Q: The target is ClpS, the ATP-dependent Clp protease adapter protein, and the binder is an antibody Fv with a heavy and a light chain.
Target sequence: MHAPSEIRLTFNQDRPQSNEDDGSGLAVQEAKPILQAPPMYKVVLFNDDYTPMDFVVEVLETFFSLNRELATKIMLTVHTEGRAVCGLFTRDIAETKAMQVNQYARESQHPLLCEIEKDG
Starting design, heavy and light chains: VH: QVQLQESGPGLVKPSQTLSLTCSFSGFSLDDEDTGVGWIRQPSGKGLEWLAHIILKNKKSYNPSLKSRLTISKDTSKNQVSLKITSVTAADTAVYFCARMDLLILALGDWGQGTLVTVSS VL: DIQMTQSTSSLSASVGDRVTITCRASQDIKSYLSWYQQKPGKAVKLLIYYADNLQSGVPSRFSGSGSGTDYTLTISSLQQEDFATYFCLQSSFSRGTFGQGTKLEIK

The predicted pose of the binder on its target:
Amino acid sequence: MHAPSEIRLTFNQDRPQSNEDDGSGLAVQEAKPILQAPPMYKVVLFNDDYTPMDFVVEVLETFFSLNRELATKIMLTVHTEGRAVCGLFTRDIAETKAMQVNQYARESQHPLLCEIEKDG
Amino acid sequence: QVQLQESGPGLVKPSQTLSLTCSFSGFSLDDEDTGVGWIRQPSGKGLEWLAHIILKNKKSYNPSLKSRLTISKDTSKNQVSLKITSVTAADTAVYFCARMDLLILALGDWGQGTLVTVSS
Amino acid sequence: DIQMTQSTSSLSASVGDRVTITCRASQDIKSYLSWYQQKPGKAVKLLIYYADNLQSGVPSRFSGSGSGTDYTLTISSLQQEDFATYFCLQSSFSRGTFGQGTKLEIK
């Protein structure tokens, strides 16, 4: 199986991900401790028997800015594998995404579950 | 090459059950991006979607006909079947099966159709 | 339930004409719309998917456009083989709804 459900999406371009970690000091700082990139978190959707597939696609398009084809592919992975990764973010953003998805699902009277997992 | 072929009884008496079989080649219902749908067309009239089946045996039915329809699959034979109970003259139509492409939500390949006449 | 309306049931045109066929949805269908060609004795053929994507093997004189509730199939220069009946389909994972069809006839 190709694993498009494991697609690592580019984190929000307005937030530095890799290297506000001082990172660009490498040429000057060969002996300096390497700053670690912030830990990243997967935002994960879980399958259930009640949430409509069309709603899951809507959620993926709305909250993860995925195009229709990729959103559909991730939804199909949720259906077939029981779960799928929707994106990769820093902890604060991942938590916000999961909360927004869960709130929208409950307001729409669906049991869809979204959680975060540390990447790595 | 994708091919689909419908087979059915030709003639059915009112109140009986109409059984149709779609035999196909060139794809599998185990593929995560594929389904099979049934469509009918009464003489001189438009197309009416009846049912479809996708991976993990997920079935969907036209709500106005749902109580009379049963779709099922036999993956080992590359066949999908449709039953319509309690038929009347209104069920006289050409019946088509078609391959559903789930990534684009369209009917990409169709059979030639089989005529079923409901007559006493 | 979503209703799909093709308000023109038949249309007469000549070879070389530019032809448009319209399809209207009862609510926003978010471009989940495809166009099909039906000729007697031939399998139904997918032309356009997701409102404006041309299916492989379909001549480039066919195009689709629209969004929201209003969608159009265009044939830029009608050919002899294009006389057929054309259907739109709104589709989702739970159901599909066809328009009533538009028969394109030779003038």
Structures and outcomes alike are computed, not measured: each change in binding is a shift in how a structure prediction model scores that variant's interface. Numbering is sequential along each chain. The first mutant carries four substitutions: heavy D33L (CDR-H1), heavy K56G (CDR-H2), heavy L103N (CDR-H3) and light S94R (CDR-L3). How does it compare with the parent, here the starting design?

A: It ranks far lower, so the parent stays. In the parent, heavy K56 lies against target H79 and T80, and heavy L103 against target K73; heavy D33 and light S94 only graze target L76 and D54. The mutant has no reliably predicted placement, so its new contacts can't be read. One plausible factor is K56G, since glycine has no side chain to cover H79 and T80, but the four changes aren't separated.

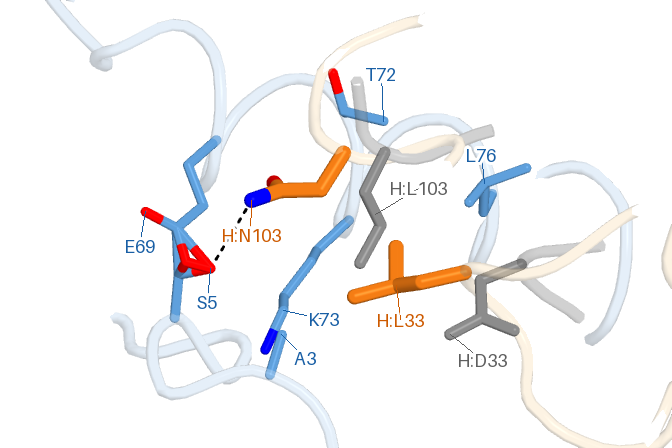
Heavy L103N and D33L near target residues A3, S5, E69, T72, K73 and L76, with the old side chains gray, the new ones orange and the target's residues blue. Only one of the repeated predictions is pictured each time, with dashes for its possible hydrogen bonds; some don't hold up in repeat predictions, and the text doesn't count them.

Q: Next, from the same parent: heavy E32P (CDR-H1), heavy K56L (CDR-H2), light S31D (CDR-L1) and light G96M (CDR-L3). What happens?

A: This mutant scores about level with the parent, which is kept. Heavy L56 still covers target H79 but no longer T80, while the neighbouring heavy L55 picks up target L76. Heavy P32 grazes target L76 and T80 just as E32 does. Light D31 comes lightly near target R68, and light M96, like G96, has no steady contact. Leucine is probably bulky enough to keep part of the cover that lysine gives at 56.

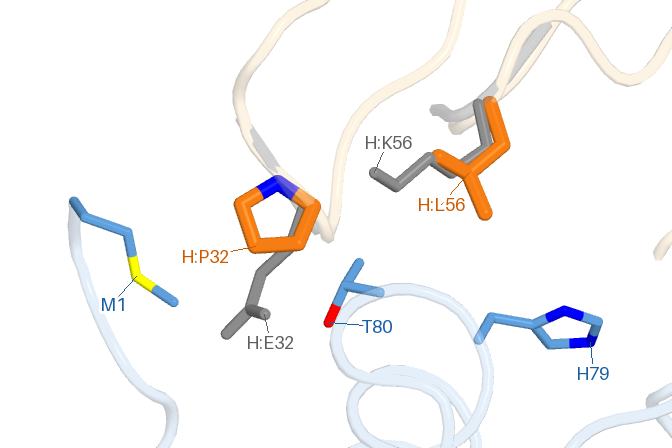
Heavy E32P and K56L near target residues M1, H79 and T80.

Q: What about three substitutions in CDR-H3, heavy L102F, L103Y and I104V, together with light Y50F in CDR-L2?

A: The mutant underperforms the parent by a wide margin in silico, and none of the four is carried forward. In the parent, heavy L102 rests on target L76, heavy L103 on target K73, and light Y50 on target R68, with heavy I104 just reaching target E69. The model can't place the mutant dependably, so what replaces those contacts is unknown. The larger rings at 102 and 103 may not fit where two leucines sit, though no single change is isolated.

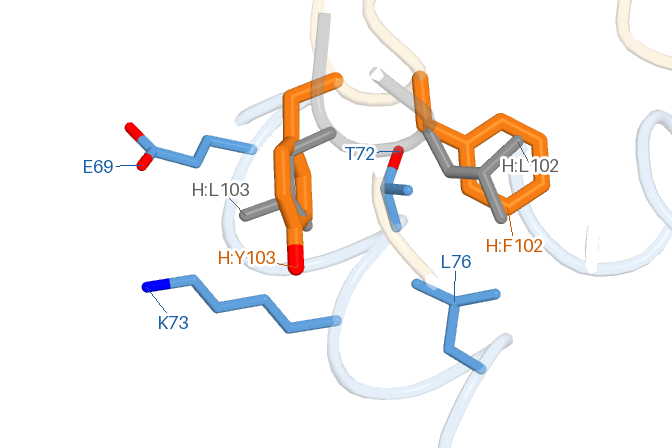
Heavy L103Y and L102F near target residues E69, T72, K73 and L76.

Q: Take heavy E32P by itself, again on the starting design. Does it matter?

A: Hardly: the score is about the same, and the parent is unchanged. Both E32 and P32 touch target L76 and T80 only lightly, which probably explains the small effect. Two contacts made by other residues drop out, heavy L55 with target H79 and light F93 with target T72, yet the ranking barely moves.

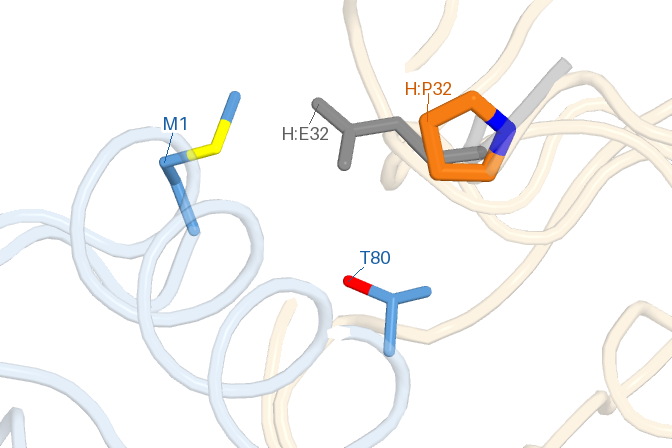
Heavy E32P near target residues M1 and T80.

Q: And heavy S60G alone, at the far end of CDR-H2?

A: It neither outperforms nor underperforms the parent to any real degree, so S60 stays. Neither serine nor glycine has a steady contact with the target here, and a residue off the interface would be expected to have little influence. Light F93 loses its contact with target T72, again without a noticeable cost.

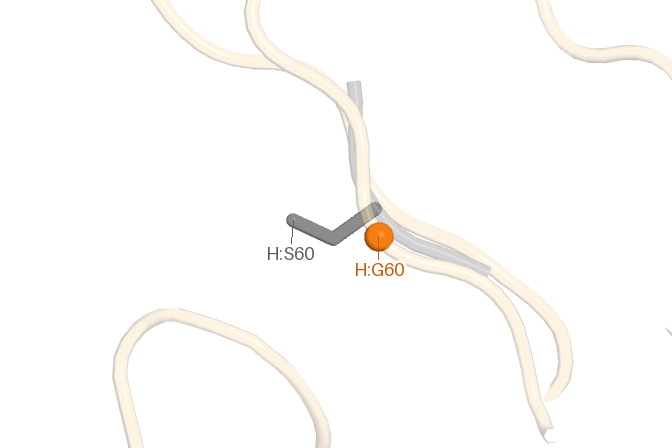
Heavy S60G, with no target residue close enough to be drawn.

Q: Light G96M in CDR-L3 is now tested alone. Where does it rank?

A: It ranks higher than the parent and becomes the new parent, so light M96 is carried forward. The contacts don't explain why. Light 96 has no steady contact with the target as glycine or as methionine, and the one gain is at a distance, where heavy L55 now also lies against target M53.

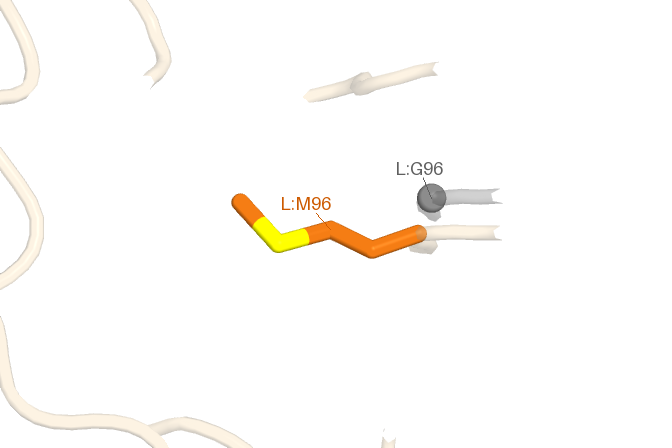
Light G96M, with no target residue close enough to be drawn.

Q: On the parent with light M96, consider heavy D33N (CDR-H1), heavy L55N (CDR-H2), light Y32F (CDR-L1) and light Y50S (CDR-L2). Better or worse?

A: Far inferior by the score; the parent holds. Heavy N55 leaves target M53 and H79 for L76, and heavy I104 loses target E69. Heavy N33 grazes L76 as D33 does. On the light chain, F32 still covers target R68 but S50 no longer does, even though the backbone of light S31 gains a hydrogen bond to R68. Serine is probably too small to replace tyrosine's cover of R68, but the other changes may share the blame.

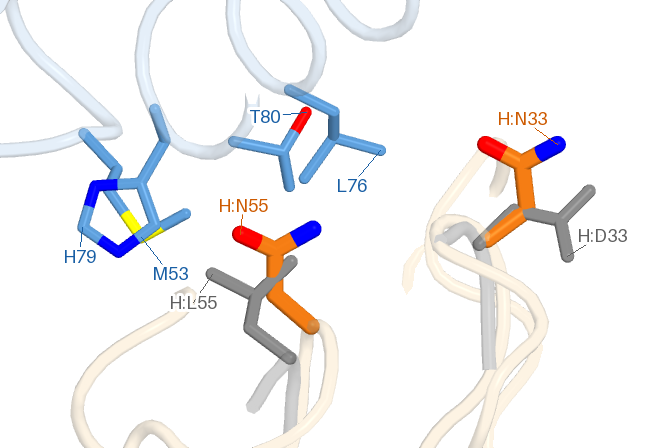
Heavy L55N and D33N near target residues M53, L76, H79 and T80.

Q: Same parent, now with heavy E32P (CDR-H1), heavy G108D (CDR-H3), light S31N (CDR-L1) and light F93I (CDR-L3)?

A: The mutant scores far below the parent and is dropped. Light F93 spans target M53, D54, T72 and M75; I93 keeps only M53 and D54, adding a backbone hydrogen bond to D54. Heavy P32 gives up E32's hydrogen bond to target T80, along with its closeness to the like-charged E81. New hydrogen bonds appear elsewhere, from heavy L103 to target R68, light Y32 to E61 and light S94 to D54, but they don't rescue the score. A likely contributor is isoleucine covering less surface than the phenylalanine ring.

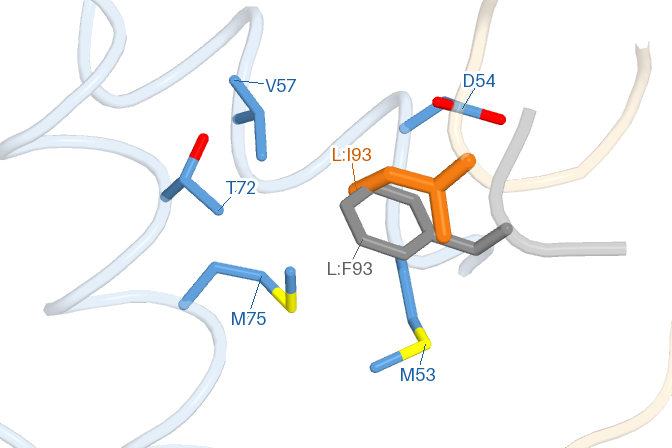
Light F93I near target residues M53, D54, V57, T72 and M75.

Q: Light S31D alone, in CDR-L1, on that parent?

A: There is no real change in rank, and the parent is kept. Serine and aspartate both touch target R68 only lightly. Aspartate's charge is opposite to arginine's, but at so slight a contact it may count for little. The salt bridge between light K30 and target E58 is also lost.

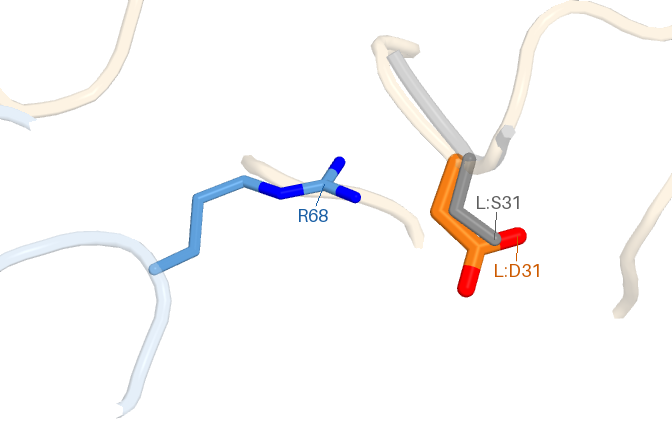
Light S31D near target residue R68.

Q: The next mutant has heavy D33W (CDR-H1), heavy L55Q (CDR-H2), light Y32E (CDR-L1) and light Y49K (framework). How does it fare?

A: It ranks far lower, and the parent stands. The antibody is also predicted to sit differently on ClpS. Heavy W33 now lies against target L70, I74, V85, C86 and G87, while heavy Q55 has no steady contact. Light E32 trades R68 for a salt bridge with target K42, near the like-charged E117, and light K49 forms a salt bridge with target E81. Bulky tryptophan in place of aspartate may favor the shift, though four changes arrive together. New contacts, even charged pairs, don't ensure a better score.

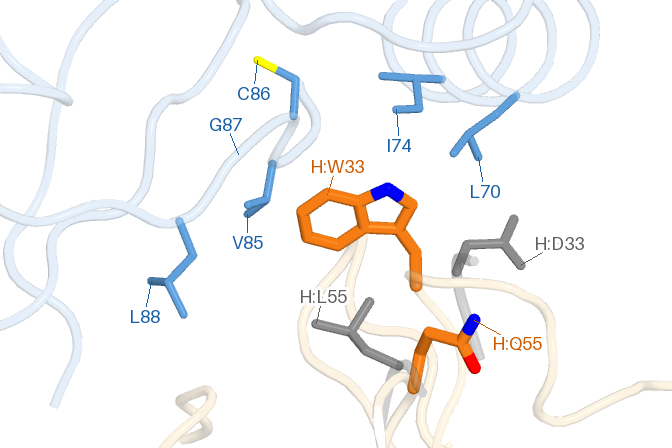
Heavy D33W and L55Q near target residues L70, I74, V85, C86, G87 and L88, with the old binder laid onto the new pose.

Q: Still on the light M96 parent: heavy T34V (CDR-H1), heavy L55V (CDR-H2), light S31D (CDR-L1) and light Q55H (CDR-L2)?

A: This one outperforms the parent in silico, and all four substitutions are carried forward. Heavy V55 gives up target M53, rests on T80 and makes a backbone hydrogen bond to H79. Beside it, heavy K56 regains H79 and T80, and light Y32 adds a hydrogen bond to target R68. Heavy I104 loses E69, and light K30 loses its salt bridge with E58. Valine keeps position 55 apolar, which may help. S31D is neutral alone, so the gain more likely involves the other three, but neither heavy 34 nor light 55 has a steady contact and the credit can't be divided.

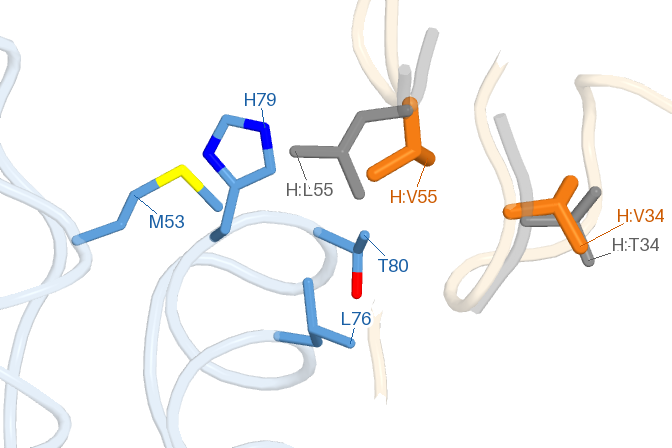
Heavy L55V and T34V near target residues M53, L76, H79 and T80.

Q: From this new parent, what do heavy L103T (CDR-H3), light Y32I (CDR-L1), light Y50S (CDR-L2) and light F93M (CDR-L3) do together?

A: Together they are far inferior to the parent by the score, and none is kept. Heavy T103 holds target K73 but loses T72. Light I32 still covers target R68 without tyrosine's hydrogen bond, and S50 loses R68 altogether. Light M93 keeps M53, D54 and M75 and gains a backbone hydrogen bond to D54, but drops T72. The thinner cover over R68 is a reasonable suspect, as both tyrosines there are replaced by non-aromatic residues.

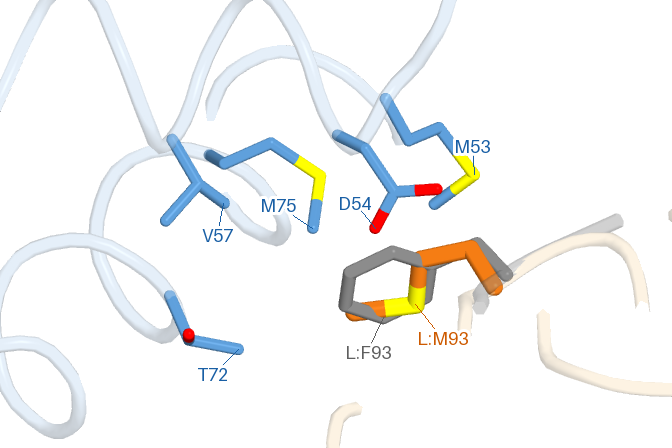
Light F93M near target residues M53, D54, V57, T72 and M75.

Q: Another four on the same parent: heavy D33F (CDR-H1), heavy L105T (CDR-H3), light K30F and light D31I (both CDR-L1)?

A: The score falls far below the parent's, so the parent remains. Before the change, heavy D33 grazes target L76, heavy L105 grazes D54, light D31 grazes R68, and the backbone of light K30 hydrogen-bonds to R68. Afterwards the predicted placement is too uncertain to interpret. Phenylalanine is much bulkier than aspartate and may crowd heavy 33, but nothing here singles it out.

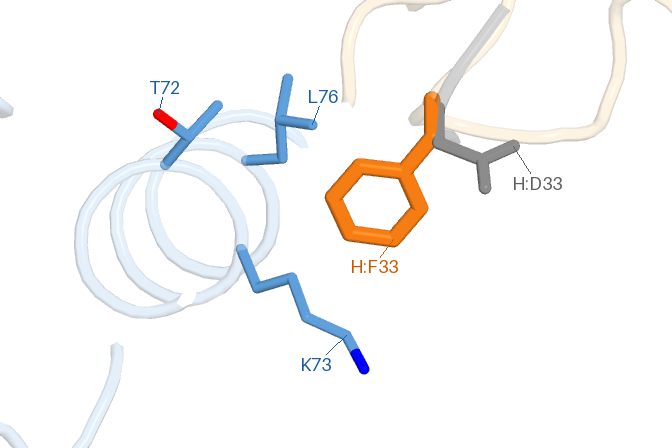
Heavy D33F near target residues T72, K73 and L76, with the variant laid onto the earlier design's pose.

Q: Now heavy D30S (CDR-H1) with three substitutions in CDR-H3: heavy M100I, L103P and G108A. What is the verdict?

A: The mutant is superior to the parent by the score, and all four changes are carried forward. Heavy P103 stays on target K73 and exchanges T72 for L76. Heavy E32 gains a hydrogen bond to target T77, and heavy I104 is back against E69. Two hydrogen bonds disappear, from the backbone of heavy V55 to H79 and from light Y32 to R68. Proline is compact and apolar, which plausibly suits L76. Heavy 30, 100 and 108 have no steady contact before or after, and their share of the gain is unknown.

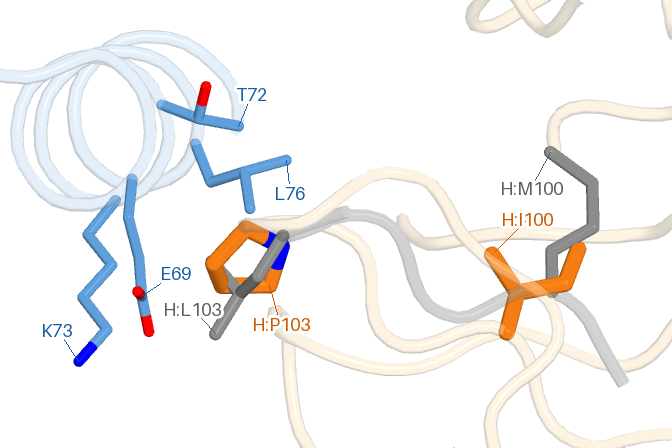
Heavy L103P and M100I near target residues E69, T72, K73 and L76.

Q: On that parent, heavy D33E (CDR-H1), heavy L102W (CDR-H3), light Y32V (CDR-L1) and light F93H (CDR-L3)?

A: It ranks far below the parent, which is retained. The parent has heavy L102 on target L76, light Y32 on R68, and light F93 amid M53, D54, V57, T72 and M75, with heavy D33 grazing K73 and L76. No trustworthy placement emerges for the mutant. Histidine is aromatic but more polar than phenylalanine, so it may suit the apolar M53, V57 and M75 less well; the other three changes remain possible causes.

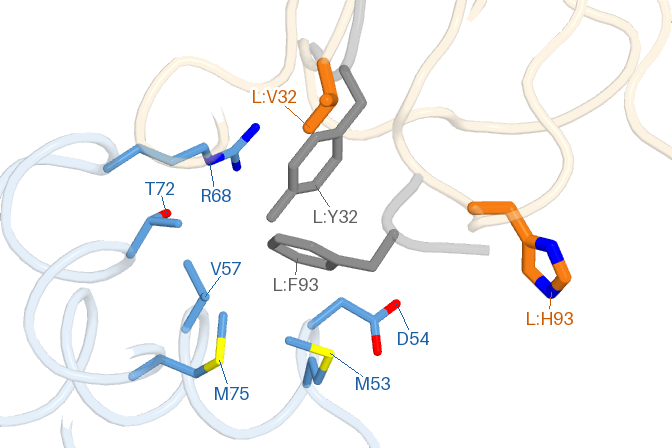
Light F93H and Y32V near target residues M53, D54, V57, R68, T72 and M75, with the variant laid onto the earlier design's pose.

Q: Which design comes out best overall, and what does it contain?

A: The best is the parent of that last comparison, which scores far above the starting design. It combines light G96M, S31D and Q55H with heavy D30S, T34V, L55V, M100I, L103P and G108A.
Best design, heavy and light chains: VH: QVQLQESGPGLVKPSQTLSLTCSFSGFSLSDEDVGVGWIRQPSGKGLEWLAHIIVKNKKSYNPSLKSRLTISKDTSKNQVSLKITSVTAADTAVYFCARIDLPILALADWGQGTLVTVSS VL: DIQMTQSTSSLSASVGDRVTITCRASQDIKDYLSWYQQKPGKAVKLLIYYADNLHSGVPSRFSGSGSGTDYTLTISSLQQEDFATYFCLQSSFSRMTFGQGTKLEIK

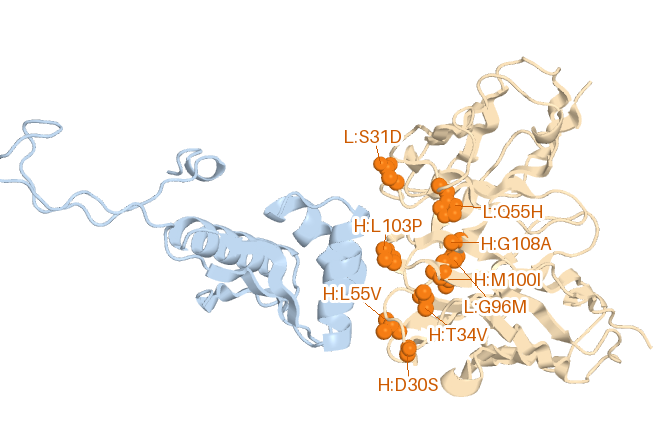
The whole final complex, with the target pale blue, the binder pale orange, and the side chains that differ from the start shown as orange spheres.

Q: What, then, does ClpS want from a binder at this site?

A: The predictions favor an aromatic, apolar side chain at light 93, where phenylalanine meets target M53, D54, V57, T72 and M75; isoleucine, methionine and histidine appear only in mutants that rank far lower. They also favor tyrosines at light 32 and 50 over target R68. Serine at 50 loses that contact both times its pose can be read, whereas phenylalanine at 32 keeps it, so the case for tyrosine at 32 is weaker.

On the heavy chain, compact apolar residues look best along CDR-H3: leucine at 102 on target L76, and leucine or, in the best design, proline at 103 on K73 and L76. Phenylalanine and tryptophan at 102, and asparagine, tyrosine and threonine at 103, all sit in poorly ranked mutants. At heavy 55, leucine and valine serve, while asparagine and glutamine occur only in losing company. Heavy 56 needs a side chain with some reach over target H79 and T80: lysine does this, and leucine is tolerated in a mutant that scores level.

Heavy E32 hydrogen-bonds to target T77 and T80 in the best design but lies near the like-charged E81, and proline alone there is neutral in the starting design. Heavy D33 is best left alone, since leucine, asparagine, tryptophan, phenylalanine and glutamate all coincide with large losses. Most of these warnings come from grouped substitutions, so they mark risks, not proven causes. Light G96M, by contrast, improves the score on its own without a steady target contact, a reminder that contacts don't account for everything.